Engineer: The target is the bacterial UPF0102 protein H0V09_08110: MTPDGLCHGARELGNDGESAAALYLESRGFRIAARNLRIGRTEVDLVARKRGTLVFCEVKTRRSARLGLPELAVNARKQQRLLRAAAAYLARHPPAGEVRFDVISVVEDDRGHLRVRHIEGAFRPW

The starting nanobody, numbered sequentially rather than by an antibody scheme, is: DVQLQASGGGSVQAGGSLRLSCVASQNVFRDYVAGWYRQVPGSQRERVALIFGSYTNYAGSVEGRFTISRDNAKNSIYLQMNNLKPEDSAVYYCRANNGRDYWGQGTQVTVSS

This is the structural model for those sequences.
Amino acid sequence: MTPDGLCHGARELGNDGESAAALYLESRGFRIAARNLRIGRTEVDLVARKRGTLVFCEVKTRRSARLGLPELAVNARKQQRLLRAAAAYLARHPPAGEVRFDVISVVEDDRGHLRVRHIEGAFRPW
Amino acid sequence: DVQLQASGGGSVQAGGSLRLSCVASQNVFRDYVAGWYRQVPGSQRERVALIFGSYTNYAGSVEGRFTISRDNAKNSIYLQMNNLKPEDSAVYYCRANNGRDYWGQGTQVTVSS
Repeated sequence: MTPDGLCHGARELGNDGESAAALYLESRGFRIAARNLRIGRTEVDLVARKRGTLVFCEVKTRRSARLGLPELAVNARKQQRLLRAAAAYLARHPPAGEVRFDVISVVEDDRGHLRVRHIEGAFRPW
Repeated sequence: DVQLQASGGGSVQAGGSLRLSCVASQNVFRDYVAGWYRQVPGSQRERVALIFGSYTNYAGSVEGRFTISRDNAKNSIYLQMNNLKPEDSAVYYCRANNGRDYWGQGTQVTVSS
């Protein structure tokens, strides 16, 4: 069971993490415009809107038993993919105001509770 | 690699207009964050305008006076500068960014009183 179960469990945690991130954003006044948006070969975890701000969100999930702080940086390759997806989205859905790229970190503690951290403007390509 | 060529600078009286052009060696402006920056000697380079898909953003000091635009068929972006002021005098640089930065060589804009 070990590696396959962990891989399956990690995938289930990832789905729970994205749902937790979406609920978090909604509780903060955002409306979720898209989840797991696929544009070509790229994917955006969450697209959300609040008061004319359009946010492209990367969701990162971890179990607390893995120890250490989640890596919150968006590396250059991921930035490139997010920018390509965002440009394609903006071709069809013009923003009313600001565009932003965020990271939402979701960590499952030892009791199974999900704790959410929201990093607004995790990278600024301008 | 990507090369950007800026042009269209010059001297103009306050209240006048100029249009800057930036031509890329490849079709980069469709998907990249593109924009115009300016620099006065001894100061940091500051953002003037950017364009990304349908999204545009302007520095407060130029909003309403400057307009950024893009022509993907010509691999170009432009900056229309109206009602120019002496404080707009600077070297203007175009930029494209896809996670890596590409900069043009700059074009001088001089606005006299």

Analyst: Every structure and binding outcome here is a computed prediction, not a measurement.

Engineer: What is your verdict on V33T/F52Y/Y55N/R95Y: a help, a hindrance, or neither?

Analyst: A large predicted hindrance, with no reliable pose. In the starting design, our template, Val33 meets target Pro125 and Trp126, while CDR2's Phe52 lies against target Leu83, Ala86, Ala87, Leu90 and Phe101. More polar replacements may suit these greasy surfaces poorly, but no edit can be blamed individually.

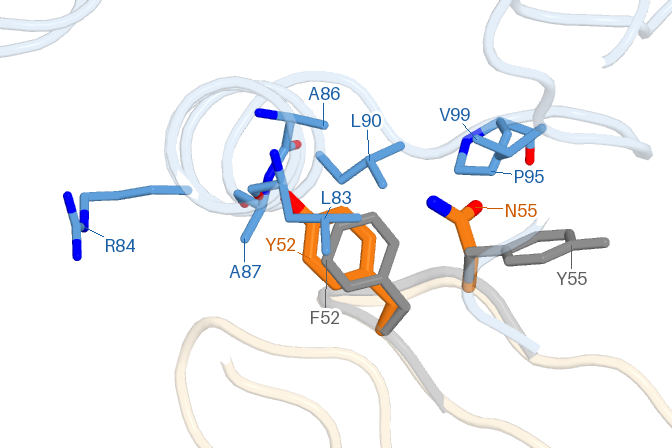
F52Y/Y55N overlaid on the template's pose near target Leu83, Ala87, Leu90 and Pro95, with old side chains gray, new ones orange and target residues blue. In every panel, a dashed line is a polar contact in that particular model; only those that persist from model to model count as bonds in the text.

Engineer: Assume Y55R alone is introduced. Is binding predicted to drop?

Analyst: Yes, sharply. The binder's Tyr55 rests against target Pro95, Glu98, Val99 and Trp126. Arginine leaves no dependable pose, suggesting that a flexible, charged chain cannot replace the ring, even beside a glutamate.

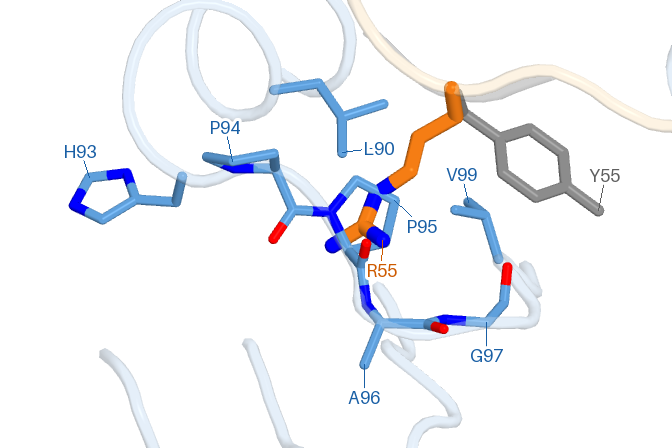
Y55R overlaid on the template's pose, near target Leu90, Pro95 and Val99.

Engineer: Which direction does binding move with V33A/L50V/Y55S/G99K?

Analyst: Far downward, in the prediction, and the pose becomes uncertain. The binder's Val33, Leu50 and Tyr55 all touch target Trp126, and all shrink, while CDR3's Gly99 gains bulk. Lost nonpolar contact is a plausible cause.

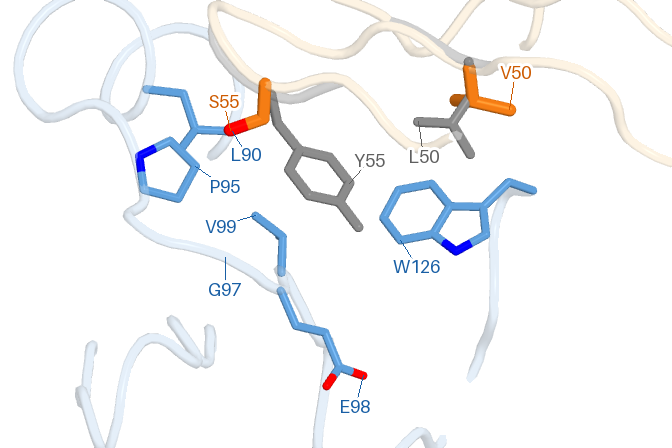
Y55S/L50V overlaid on the template's pose, near target Pro95, Val99 and Trp126.

Engineer: Should I prioritize Y55I when choosing which binders to make?

Analyst: No, predicted binding falls steeply, with no trustworthy pose. Isoleucine is hydrophobic, but its branched shape probably cannot span the target's Pro95 and Trp126 as tyrosine does.

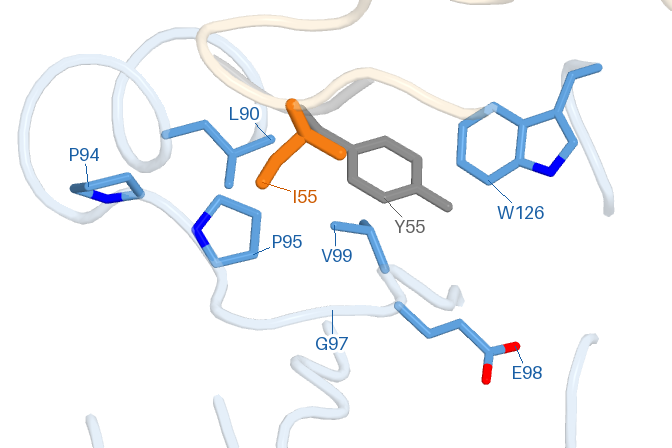
Y55I overlaid on the template's pose, near target Pro95, Glu98 and Trp126.

Engineer: Is it true that Y55F leaves binding unaffected?

Analyst: No, it is predicted to drop greatly, and the binder cannot be placed reliably. Only the hydroxyl is removed, so that group seems important, although the template's contacts don't show why.

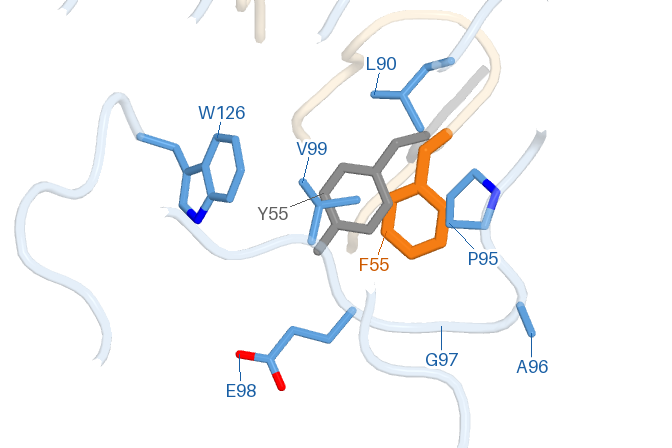
Y55F overlaid on the template's pose, near target Pro95, Glu98 and Val99.

Engineer: Does D31L/F52Y/S54W/N98F help, hinder, or neither?

Analyst: It plainly hinders predicted binding, and the pose is doubtful. In the template, Ser54 hydrogen-bonds to the backbone of target Leu90, while Asp31 and Asn98 skim the helix around target Leu83. Larger side chains may crowd that surface, but their effects can't be separated.

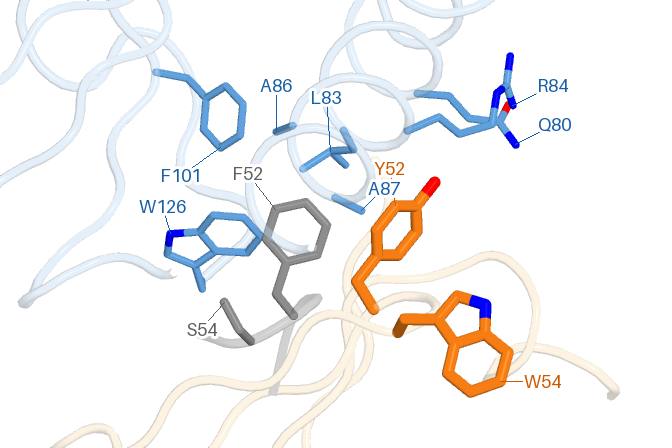
F52Y/S54W with target Leu83, Ala86, Ala87, Phe101 and Trp126.

Engineer: Suppose we introduce Y55L. Is binding predicted to drop?

Analyst: Yes, heavily, again without a credible pose. Leucine has neither ring nor hydroxyl, and the target's loop around Glu98 appears to want both.

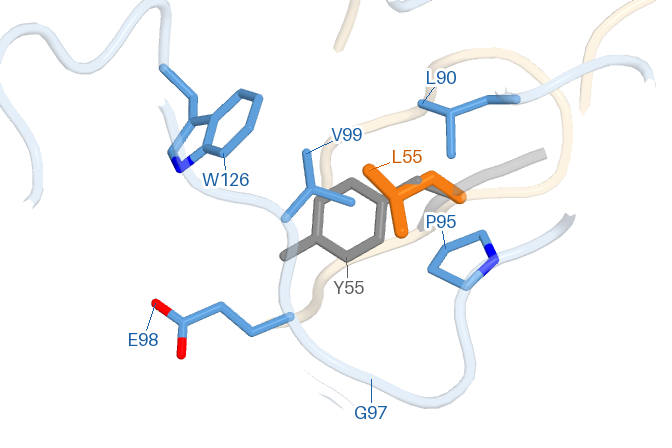
Y55L overlaid on the template's pose, near target Pro95, Glu98 and Val99.

Engineer: Which way does G53L move binding?

Analyst: Steeply downward in the model, with no settled pose. CDR2's Gly53 just brushes target Leu90. There may be no room for a side chain, or the loop may need glycine's backbone freedom.

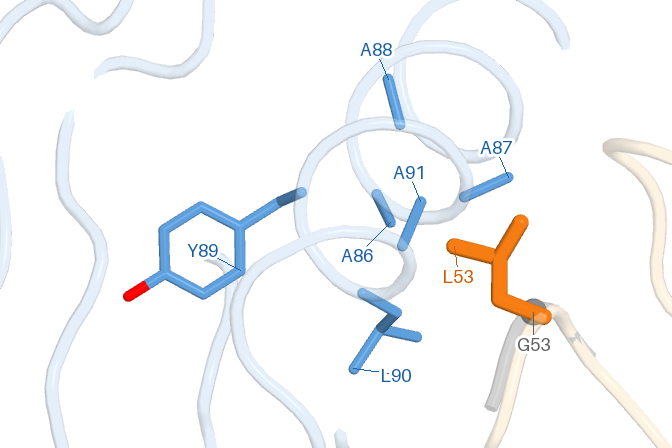
G53L overlaid on the template's pose, near target Ala87, Leu90 and Ala91.

Engineer: Should I prioritize R95I?

Analyst: Yes, predicted binding rises, and this becomes the template. The binder's Arg95, in CDR3, only grazes target Pro125 and Trp126, and isoleucine makes no lasting contact. The binder's Asn97 now settles against Pro125, so the benefit may be indirect.

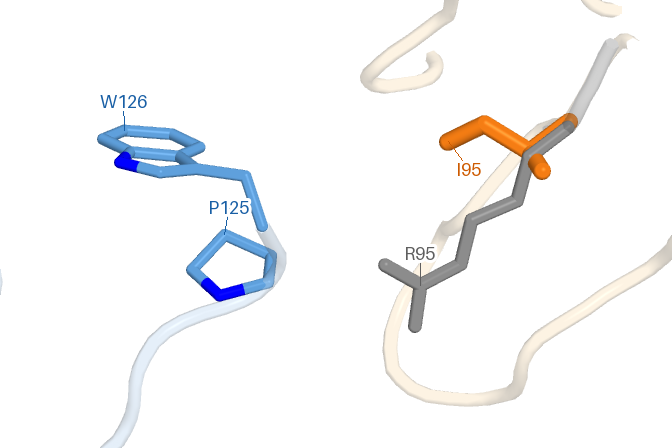
R95I with target Pro125 and Trp126.

Engineer: Is binding unaffected by V28I/Y32L/F52L/I95R?

Analyst: No, it is predicted to rise, and the whole set carries forward, restoring Arg95. In CDR1, Ile28 makes no sustained contact and Leu32 brushes target Ala87. The binder's Leu52 keeps target Ala87, Leu90 and Phe101 but gives up Leu83 and Ala86. Framework Arg47 gains target Trp126, while the binder's Ser54, Tyr55 and Asn98 lose some packing. The binder may sit differently, but no single edit earns the credit here.

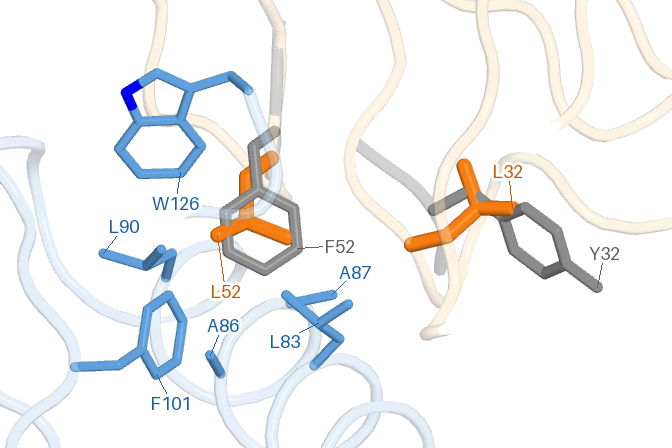
F52L/Y32L with target Leu83, Ala87, Leu90 and Phe101.

Engineer: What is your verdict on S54G?

Analyst: A predicted help, and the template takes it. The binder's Ser54 hydrogen-bonds to the backbone of target Leu90, and glycine does so through its own backbone. Its flexibility may let CDR2 fit the helix more comfortably.

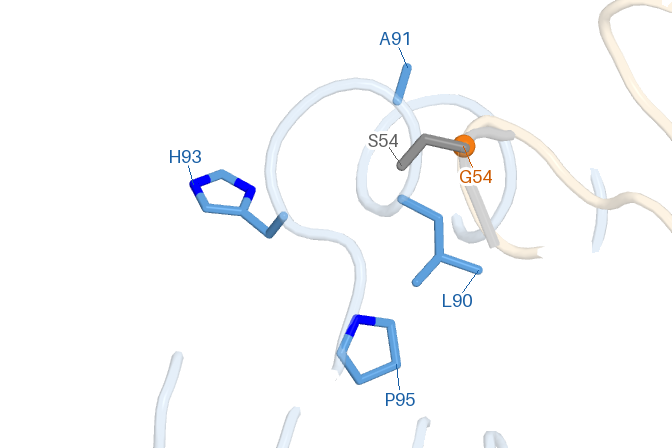
S54G with target Leu90, Ala91, His93 and Pro95.

Engineer: Assume G99S is introduced. Is binding predicted to drop?

Analyst: Yes, substantially. The binder's Gly99 skims target Ala76, Gln79, Gln80 and Leu83, whereas serine keeps no consistent contact. The binder's Val33 gains target Leu83 but loses Trp126, Asp31 loses target Arg84, and Leu52 loses target Phe101. Even a small side chain here seems to shift the binder.

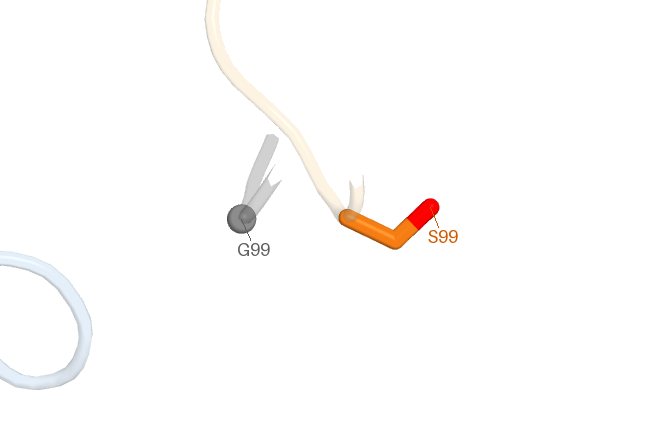
G99S with the old binder overlaid on the new pose, and no target residue near enough to draw.

Engineer: Which direction does binding move with N97G?

Analyst: Far downward, as modelled. CDR3's Asn97 lies against target Pro125 and hydrogen-bonds to its backbone; glycine retains only a faint touch. The binder's Tyr55 regains target Trp126, but Val33 loses it and Leu52 loses target Phe101. Asparagine probably anchors this loop.

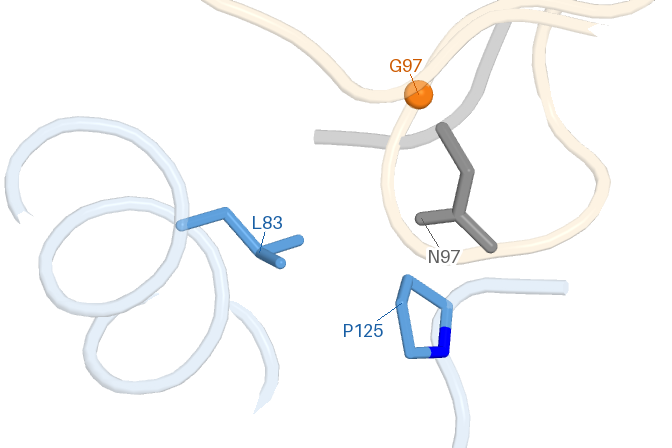
N97G with target Leu83 and Pro125.

Engineer: Should I prioritize D31W/V33I/L50V/N98M?

Analyst: No, predicted binding plainly falls. On the binder, Trp31 loses aspartate's contact with target Arg84, Met98 drifts off the helix, Ile33 trades target Trp126 for Leu83, and Val50 still reaches Trp126. The hydrogen bonds from the binder's Gly54 and Asn97 vanish, which may outweigh gains such as Arg95 bonding to target Pro125's backbone.

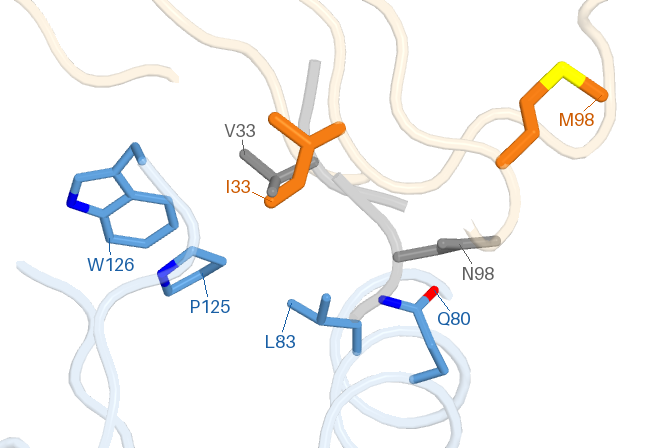
V33I/N98M with target Gln80, Leu83, Pro125 and Trp126.

Engineer: Is it true that L50N leaves binding unaffected?

Analyst: No, predicted binding improves, giving a new template. At this CDR2 position, asparagine touches target Trp126 just as leucine does. The binder's Leu52 and Tyr55 now reach Trp126 too, and Val33 gains target Leu83. The compact amide may let its neighbors close in.

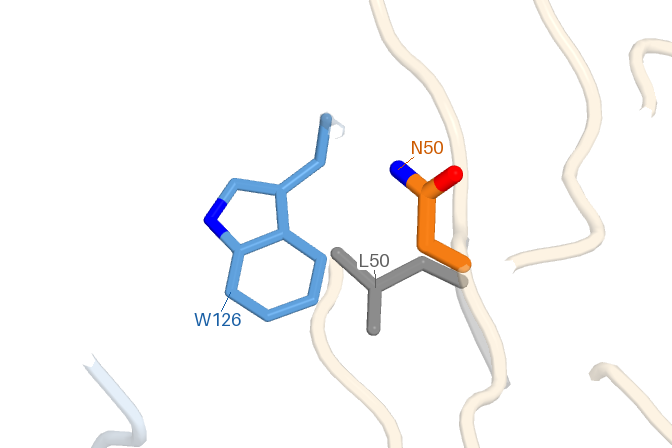
L50N with target Trp126.

Engineer: Is G53F/Y55V/N97M/G99H a help, a hindrance, or neither?

Analyst: A large predicted hindrance, leaving no convincing pose. The template's Tyr55 now hydrogen-bonds to target Glu98, which valine's side chain cannot do. Asn97's amide goes too, and both glycines gain rings beside the target's helix. Any of these could be responsible.

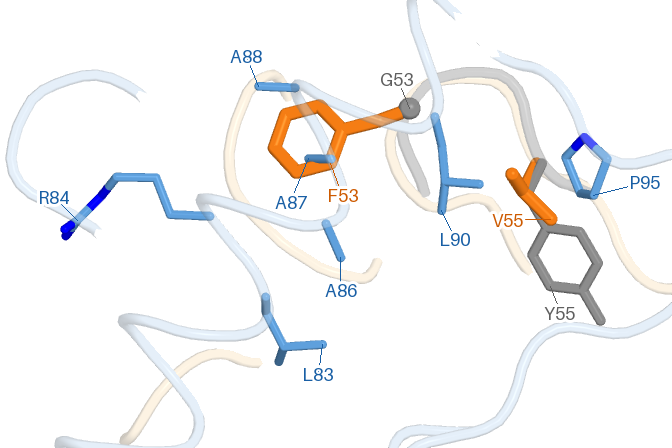
Y55V/G53F overlaid on the template's pose, near target Ala87, Leu90 and Pro95.

Engineer: Suppose we introduce L52F. Is binding predicted to drop?

Analyst: Yes, considerably. Phenylalanine keeps leucine's contacts and adds target Leu83 and Ala86. However, the binder's Gly54 loses its bond to target Leu90, Val33 loses target Leu83, and Asp31 loses target Arg84. In this template, the larger ring seems to prop its neighbors away.

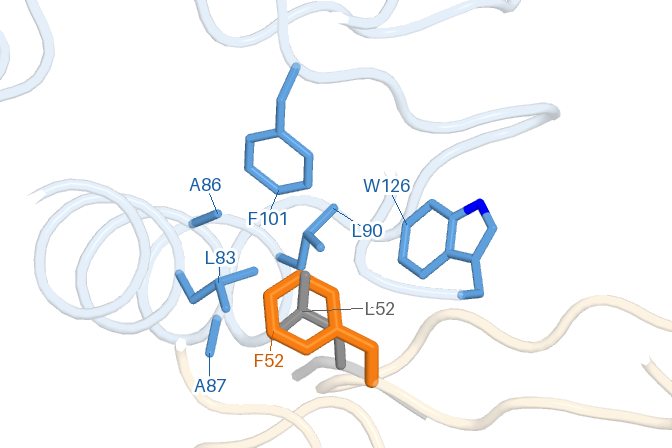
L52F with target Leu83, Ala86, Ala87, Leu90, Phe101 and Trp126.

Engineer: Which design is best overall?

Analyst: The one carrying V28I/Y32L/L50N/F52L/S54G, with a confidently modelled interface and far better predicted binding than the start: DVQLQASGGGSVQAGGSLRLSCVASQNIFRDLVAGWYRQVPGSQRERVANILGGYTNYAGSVEGRFTISRDNAKNSIYLQMNNLKPEDSAVYYCRANNGRDYWGQGTQVTVSS

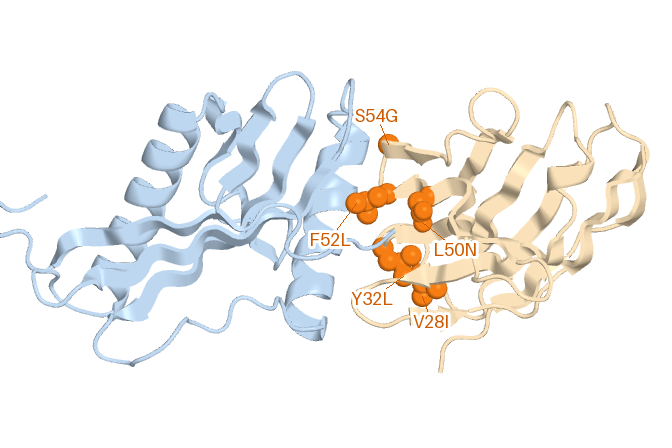
The final complex, target pale blue and binder pale orange, with side chains that differ from the start as orange spheres.

Engineer: What does this target want from a binder?

Analyst: The predictions favor a close-fitting CDR2. That means tyrosine at binder position 55, covering target Pro95 and Val99 and hydrogen-bonding to Glu98; leucine at 52 against target Ala87, Leu90 and Phe101; and glycine at 54, bonding to target Leu90's backbone. The binder's Val33, Arg47 and Asn50 join in around target Trp126.

In CDR3, they favor Asn97, which bonds to target Pro125's backbone alongside Arg95, though arginine appears less essential. The binder's Asp31 and Asn98 meet target Arg84 and Gln80, but neither is varied alone.

They disfavor replacing the binder's Tyr55, even with phenylalanine, stripping Asn97's side chain, enlarging Gly53 or Gly99, and returning to phenylalanine at 52. A snug fit that preserves hydrogen bonds appears to matter more than extra hydrophobic bulk.